A tryptophan in a helix near the C-terminus is the landmark of this site on Group-specific protein from Bacilli, lying among phenylalanines, leucines and a few charged side chains. All structures and binding effects here are computed, and none of the binders has been made or assayed.

Target: MCFSSEEHKHNFQRLLDARGINKIGQSPDYETVLYITAYPEIYKCFDWNIFETEYSPLSALIYHEDKKQGVNPAALTGSTLPIVKAGQSLFNGYKVDLSELPLYNEELFEVFFQACKLRWKKNL

Starting binder: HIHPVRRLKELKRALERRLERTIAAGEADGPVARRLRSFIAEVQAFIDEVKRALARARARGEIPDDSDLDQ

This is the structural model for those sequences.
């Protein structure tokens, strides 16, 4: 499995542990959104001492739930917002225009493509 | 539900459209165009892998015999 950095890998392991996911393939839809959430530029949008959810963390960034504590969507950028939306699409079919992705950016492409592999490689 | 082959083809088409724009901008032999071509190849290889896995699942009776594996 590919990570953009050791910080990305560490964040992912923290998020998996918090969800009780102890084996890759156990929950492909949740693993996918946690992998994207773990990307440092997205991970920093949350205060993990406060923010809690049993659902996709990416939905909290998309829907701007002002009452949800520990979420800062303003930290998203023109490059990370499309990745967040595309990740939610892998989770539940949220409608997204993939042409908005920064597909020429190697790091961001590899992050998103690894998320695609998590979503579907187990079912192969 | 989520259709893996269809979704991956959508990603491939998005990459192809970006490559077309890069070529039109005069950057056909540049690093972005080379990167996009590499990405398109990676996505296609994964599409093929998913299709082979779906064909095996169909042969094992895990999905309907009349399943469209190109979806």
């Amino acid at each position: 499995m590919c990570f953009s950095s050791e910080e990305h890998k560490h964040n992912f392991q923290r998020l998996l542990d918090a969800r009780g996911i102890n084996k890759i393939g156990q929950s492909p839809d949740y693993e996918t959104v946690l992998y994207i959430t773990a990307y440092p530029e997205i991970y920093k949008c949350f205060d993990w001492n406060i923010f809690e959810t049993e659902y996709s963390p990416l939905s909290a960034l998309i829907y701007h739930e002002d009452k949800k504590q520990g979420v800062n969507p303003a930290a998203l950028t023109g490059s990370t917002l499309p990745i967040v939306k595309a990740g939610q699409s892998l989770f539940n079919g949220y409608k997204v225009d993939l042409s908005e992705l920064p597909l020429y950016n190697e790091e961001l492409f590899e992050v998103f493509f690894q998320a695609c592999k998590l979503r579907w490689k187990k079912n192969l | 539900h989520i259709h893996p082959v269809r979704r991956l083809k959508e990603l491939k088409r998005a990459l192809e459209r970006r490559l077309e724009r890069t070529i039109a901008a005069g950057e056909a032999d540049g690093p972005v165009a080379r990167r996009l071509r590499s990405f398109i190849a990676e996505v296609q290889a994964f599409i093929d892998e998913v299709k082979r896995a779906l064909a095996r699942a169909r042969a094992r009776g895990e999905i309907p015999d009349d399943s469209d594996l190109d979806q």

The 71-residue minibinder faces the site with two helices. Each variant is made from, and compared with, the template, the best design so far. Residues numbered above 71 always belong to the target.

## Variant 1: position 35

With p.Arg35Ile, predicted affinity falls sharply. In binder helix 2, Arg35 hydrogen-bonds to the backbone of target Tyr104 and lies against Glu106. Isoleucine cannot make that bond, but the variant has no reliable modelled placement, so the cause is uncertain.

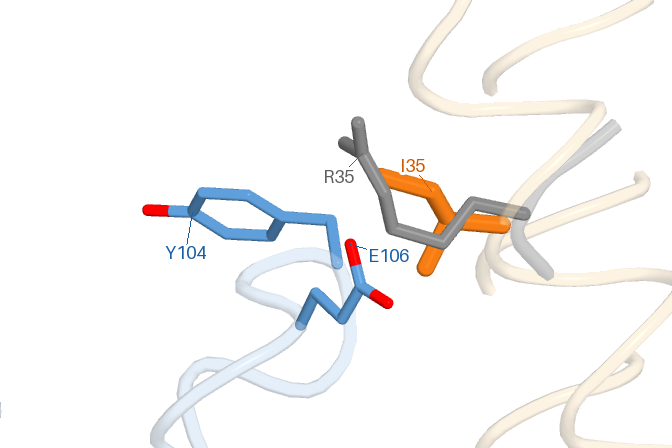
Binder p.Arg35Ile, laid onto the template's pose, near Tyr104 and Glu106, with the old side chain gray, the new one orange and target residues blue. Each close-up shows one of several predicted models, with close polar atoms joined by dashes; the text follows the consensus of the predictions, so the two can differ.

## Variant 2: position 38

The calculation favors p.Ser38Arg. Ser38, in helix 2, has no lasting contact with the target, whereas arginine forms salt bridges with Glu106 and Glu110. A long, positive side chain appears to suit this acidic patch. The replacement enters the template.

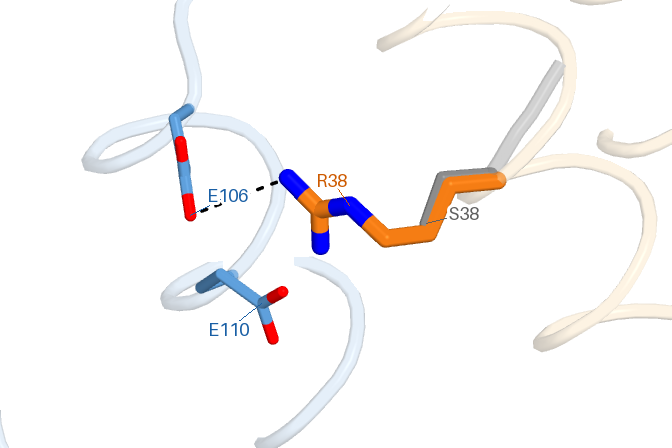
Binder p.Ser38Arg with target Glu106 and Glu110.

## Variant 3: position 15

Predicted affinity hardly moves with p.Leu15Ile. Either isomer, projecting from helix 1, rests against target Leu103 and Phe109, so this hydrophobic spot seems indifferent to where the chain branches. The template keeps leucine.

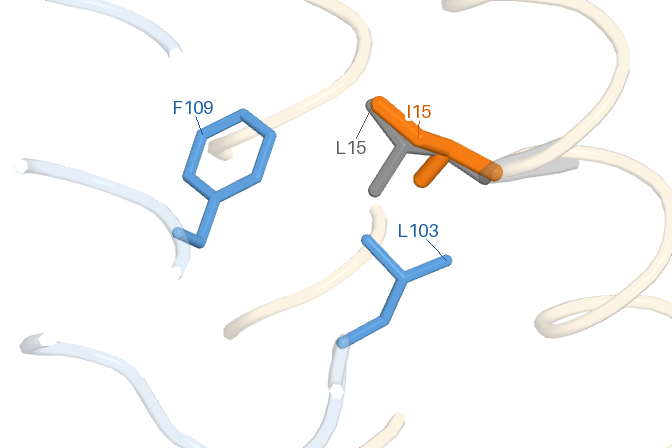
Binder p.Leu15Ile with target Leu103 and Phe109.

## Variant 4: position 35

On the Arg38 template, p.Arg35Ile is strongly disfavored by the calculation. Here Arg35 has a salt bridge to target Glu106 as well as its hydrogen bond to the Tyr104 backbone. Isoleucine gives up both and only grazes Tyr104, plausibly leaving this end of the interface poorly secured in this template.

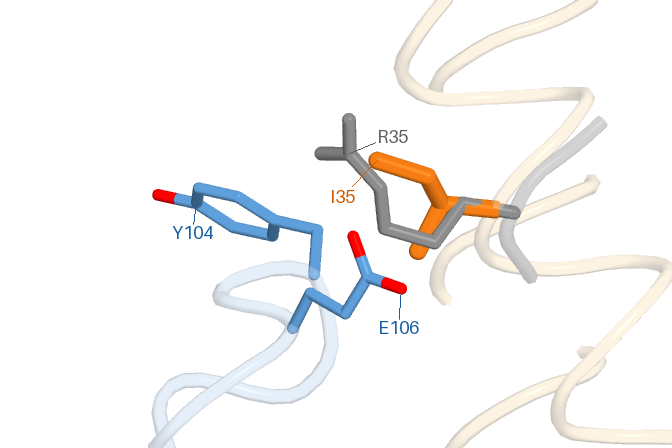
Binder p.Arg35Ile with target Tyr104 and Glu106.

## Variant 5: position 14

A large fall in predicted affinity follows p.Ala14Asp. Both side chains touch target Leu98 from helix 1, but aspartate presses a charge against a nonpolar surface, probably at the cost of shedding water. Farther away, binder Arg35 loses its salt bridge to Glu106.

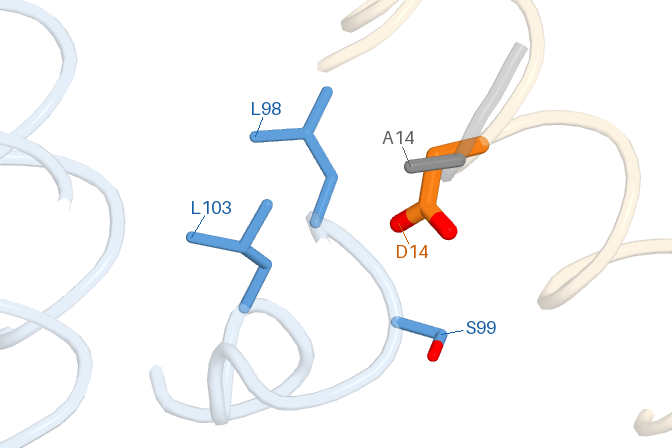
Binder p.Ala14Asp with target Leu98, Ser99 and Leu103.

## Variant 6: position 43

For p.Val43Phe, predicted affinity drops steeply. Val43, in helix 2, sits against target Phe109 and Phe113; the larger ring meets Phe113 and Cys116 instead. Binder Arg18 and Arg35 lose their contacts with Tyr104, suggesting that the added bulk disturbs the seating of both helices.

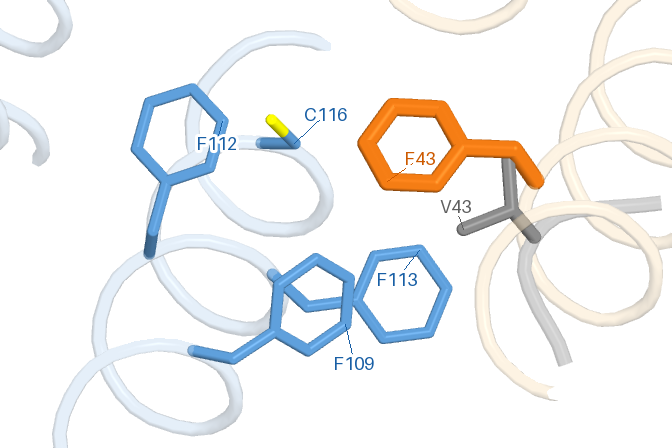
Binder p.Val43Phe with target Phe109, Phe112, Phe113 and Cys116.

## Variant 7: position 46

The calculation heavily disfavors p.Phe46Met. From helix 2, Phe46 spans target Phe113, Lys117 and Lys121, while methionine retains only Lys117. The binder shifts, and its Leu15 leaves Leu103 and Phe109. A broad, rigid ring apparently steadies the complex better than a flexible chain.

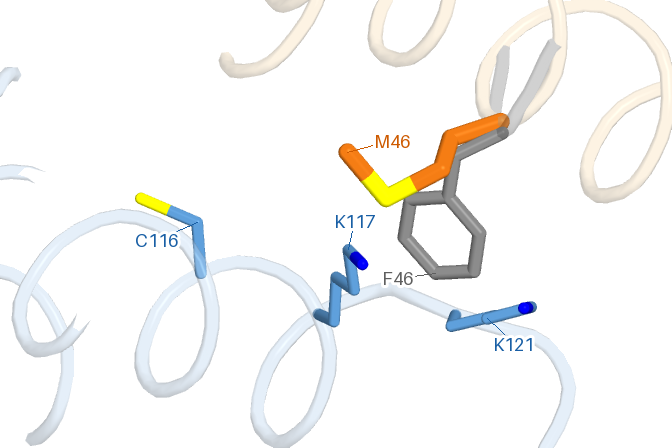
Binder p.Phe46Met, with the old binder laid onto the new pose, near target Cys116, Lys117 and Lys121.

## Variant 8: position 7

With p.Arg7Phe, predicted affinity rises. Arg7, in helix 1, hydrogen-bonds to target Ser89 and leans on Trp120. Phenylalanine forfeits the bond but nestles among Leu90, Leu98, Phe112 and Trp120, and filling this hydrophobic pocket evidently outweighs the loss. The template now carries Phe7 and Arg38.

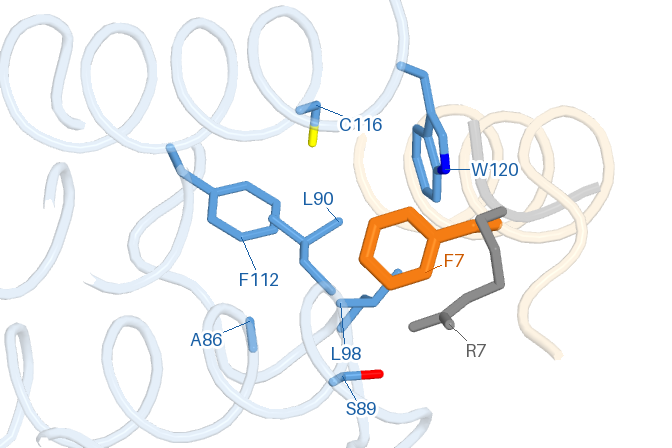
Binder p.Arg7Phe with surrounding target residues, including Ser89, Leu90, Leu98, Phe112 and Trp120.

## Variant 9: position 15

The calculation is essentially neutral toward p.Leu15Tyr. Tyrosine covers target Leu103 and Phe109, just as leucine does. There seems to be room for a ring but no reward for it, and Leu15 stays.

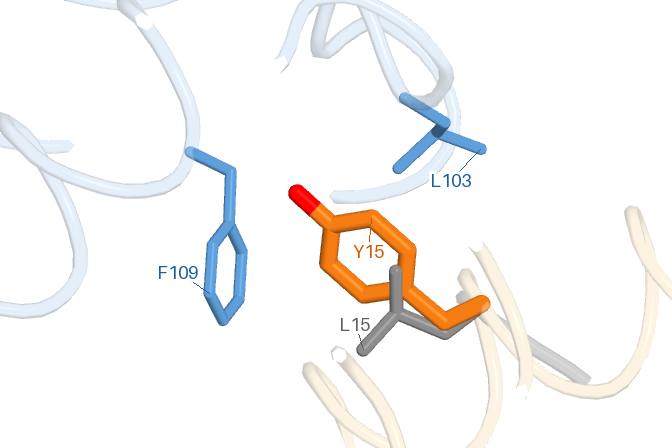
Binder p.Leu15Tyr with target Leu103 and Phe109.

## Variant 10: position 10

Despite reversing a charge, p.Glu10Arg leaves predicted affinity about level. Glu10, in helix 1, only brushes target Leu98; arginine lies against it and hydrogen-bonds to the Val96 backbone. The contacts do not explain why this brings no gain. The template is unchanged.

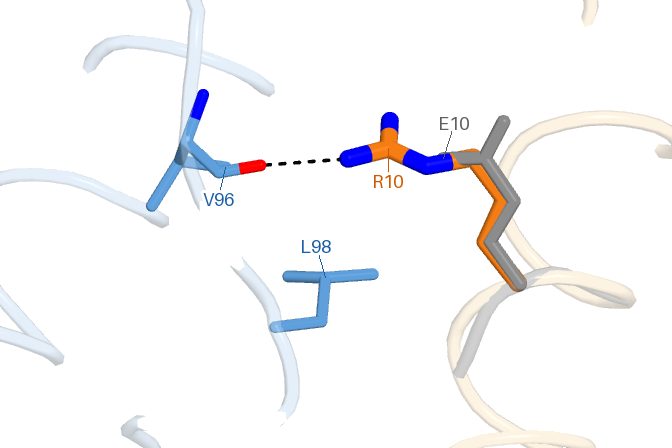
Binder p.Glu10Arg with target Val96 and Leu98.

## Variant 11: position 39

Little changes in predicted affinity with p.Phe39His. Phe39, in helix 2, contacts target Glu106 and Phe109. Histidine keeps Phe109 and exchanges the Glu106 contact for a hydrogen bond to the Leu103 backbone. This may be an even trade, or the position may contribute little. Phe39 remains.

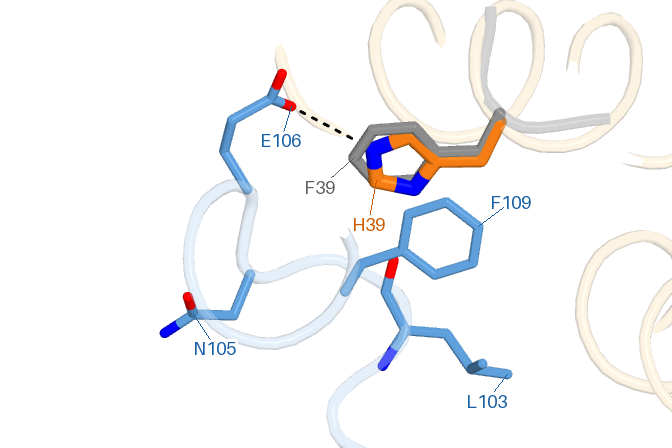
Binder p.Phe39His with target Leu103, Asn105, Glu106 and Phe109.

## Variant 12: position 35

On the template with Phe7 and Arg38, p.Arg35Ile leaves predicted affinity roughly unchanged. The hydrogen bond and salt bridge disappear, but isoleucine now settles against target Tyr104 and Glu106, and binder Val32 and Leu36 also reach Tyr104.

The two earlier templates, where this replacement is so costly, both lack Phe7. Its anchoring may hold the binder well enough for nonpolar contacts to stand in for polar ones, showing how a replacement's effect can depend on distant residues. Arg35 is retained.

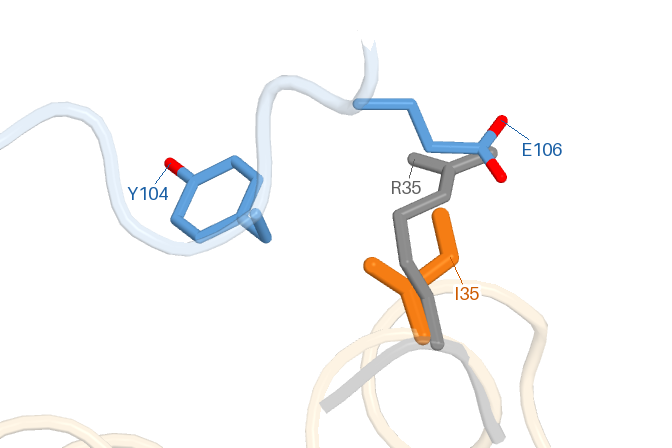
Binder p.Arg35Ile with target Tyr104 and Glu106.

## Variant 13: position 39

The calculation neither favors nor disfavors p.Phe39Gly. With the ring gone, the position scarcely reaches target Phe109, and binder Arg35 loses its salt bridge to Glu106. Taken with the histidine result, this suggests that Phe39 contributes little in this template, although it is kept.

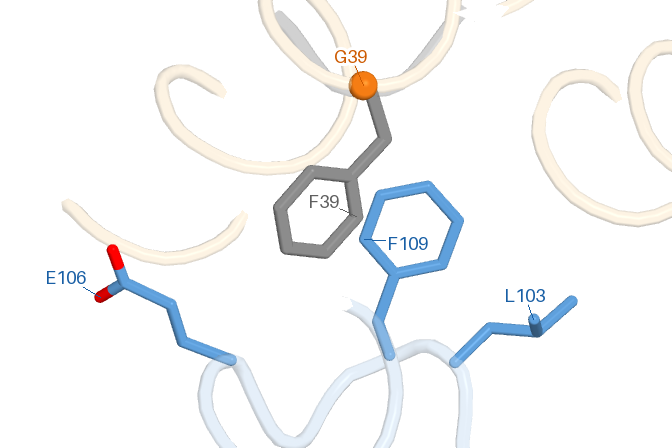
Binder p.Phe39Gly with target Leu103, Glu106 and Phe109.

## Variant 14: position 49

Predicted affinity holds steady with p.Glu49Gln. Glu49, in helix 2, makes only glancing contact with target Lys121, while glutamine touches the terminal Leu124. Charge seems unimportant at this edge of the site, and glutamate stays.

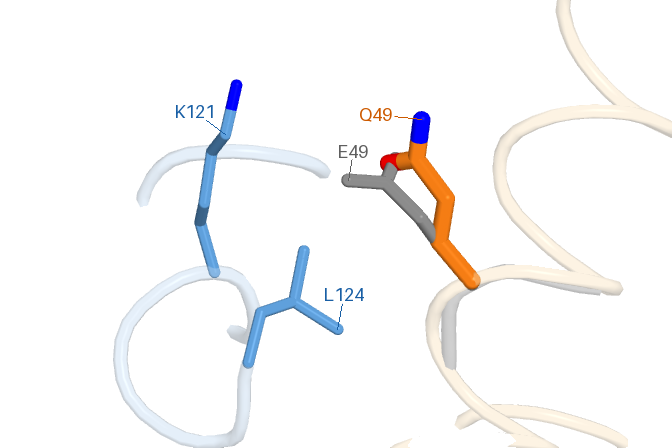
Binder p.Glu49Gln with target Lys121 and Leu124.

## Variant 15: position 36

No clear shift in predicted affinity accompanies p.Leu36Phe. Leu36, in helix 2, skims target Leu103 and Tyr104, and the larger ring engages both more fully. Binder Ala14 meanwhile loses Leu98, which may offset the gain. The replacement is not carried forward.

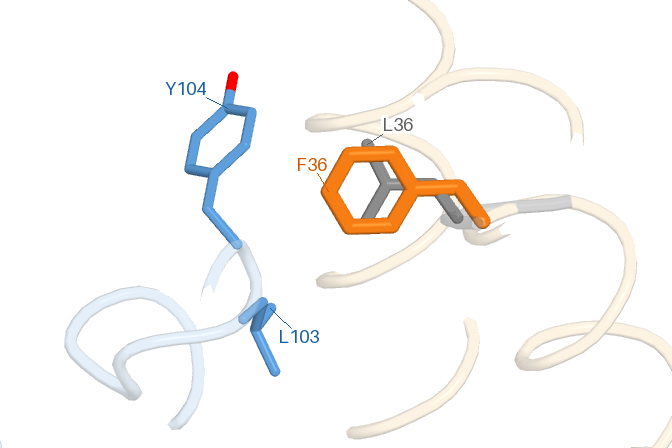
Binder p.Leu36Phe with target Leu103 and Tyr104.

## Variant 16: position 7

With p.Phe7Leu, predicted affinity falls. Leucine keeps the contact with target Leu90 but misses Leu98, Phe112 and Trp120. Hydrophobicity alone thus seems insufficient: the pocket appears to reward the reach and flat face of the ring. Phe7 stays.

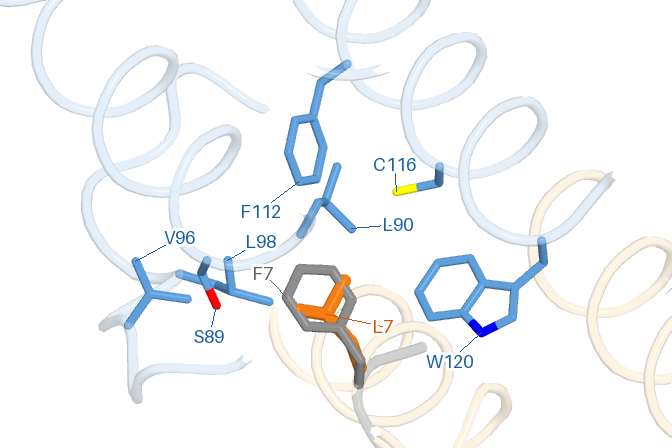
Binder p.Phe7Leu with surrounding target residues, including Leu90, Leu98, Phe112 and Trp120.

## What the target wants

The best design is the starting binder with p.Arg7Phe + p.Ser38Arg. Its predicted affinity is higher than at the start, and its interface is modelled with confidence.

Final binder: HIHPVRFLKELKRALERRLERTIAAGEADGPVARRLRRFIAEVQAFIDEVKRALARARARGEIPDDSDLDQ

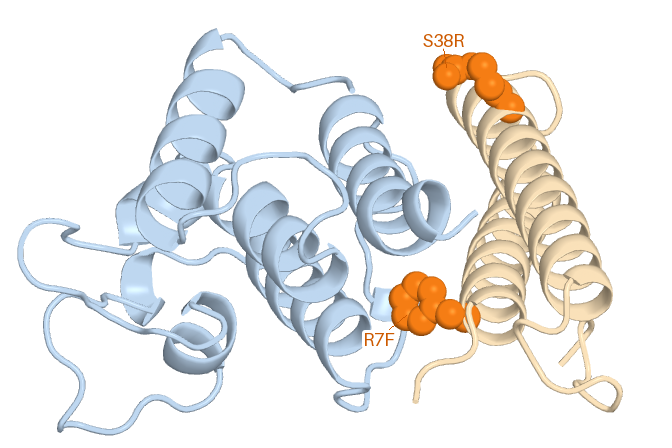
The final complex, with the target pale blue, the binder pale orange and the side chains that differ from the start as orange spheres.

The predictions favor phenylalanine at two binder positions: 7, in the pocket formed by target Leu90, Leu98, Phe112 and Trp120, and 46, across Phe113, Cys116, Lys117, Trp120 and Lys121. Binder Ile2, Pro4, Leu8 and Leu11 extend this nonpolar face, though none is varied here. Toward target Glu106 and Glu110, the calculation favors arginine at 38. Arginine is also the safer choice at 35, where isoleucine is tolerated only with Phe7 present.

Position 15 accepts several hydrophobic shapes, and 10, 36, 39 and 49 tolerate the replacements tried without gaining from them. The predictions argue against negative charge at 14 beside target Leu98, a bulky ring in place of Val43, and trading the ring at 7 or 46 for a slimmer chain.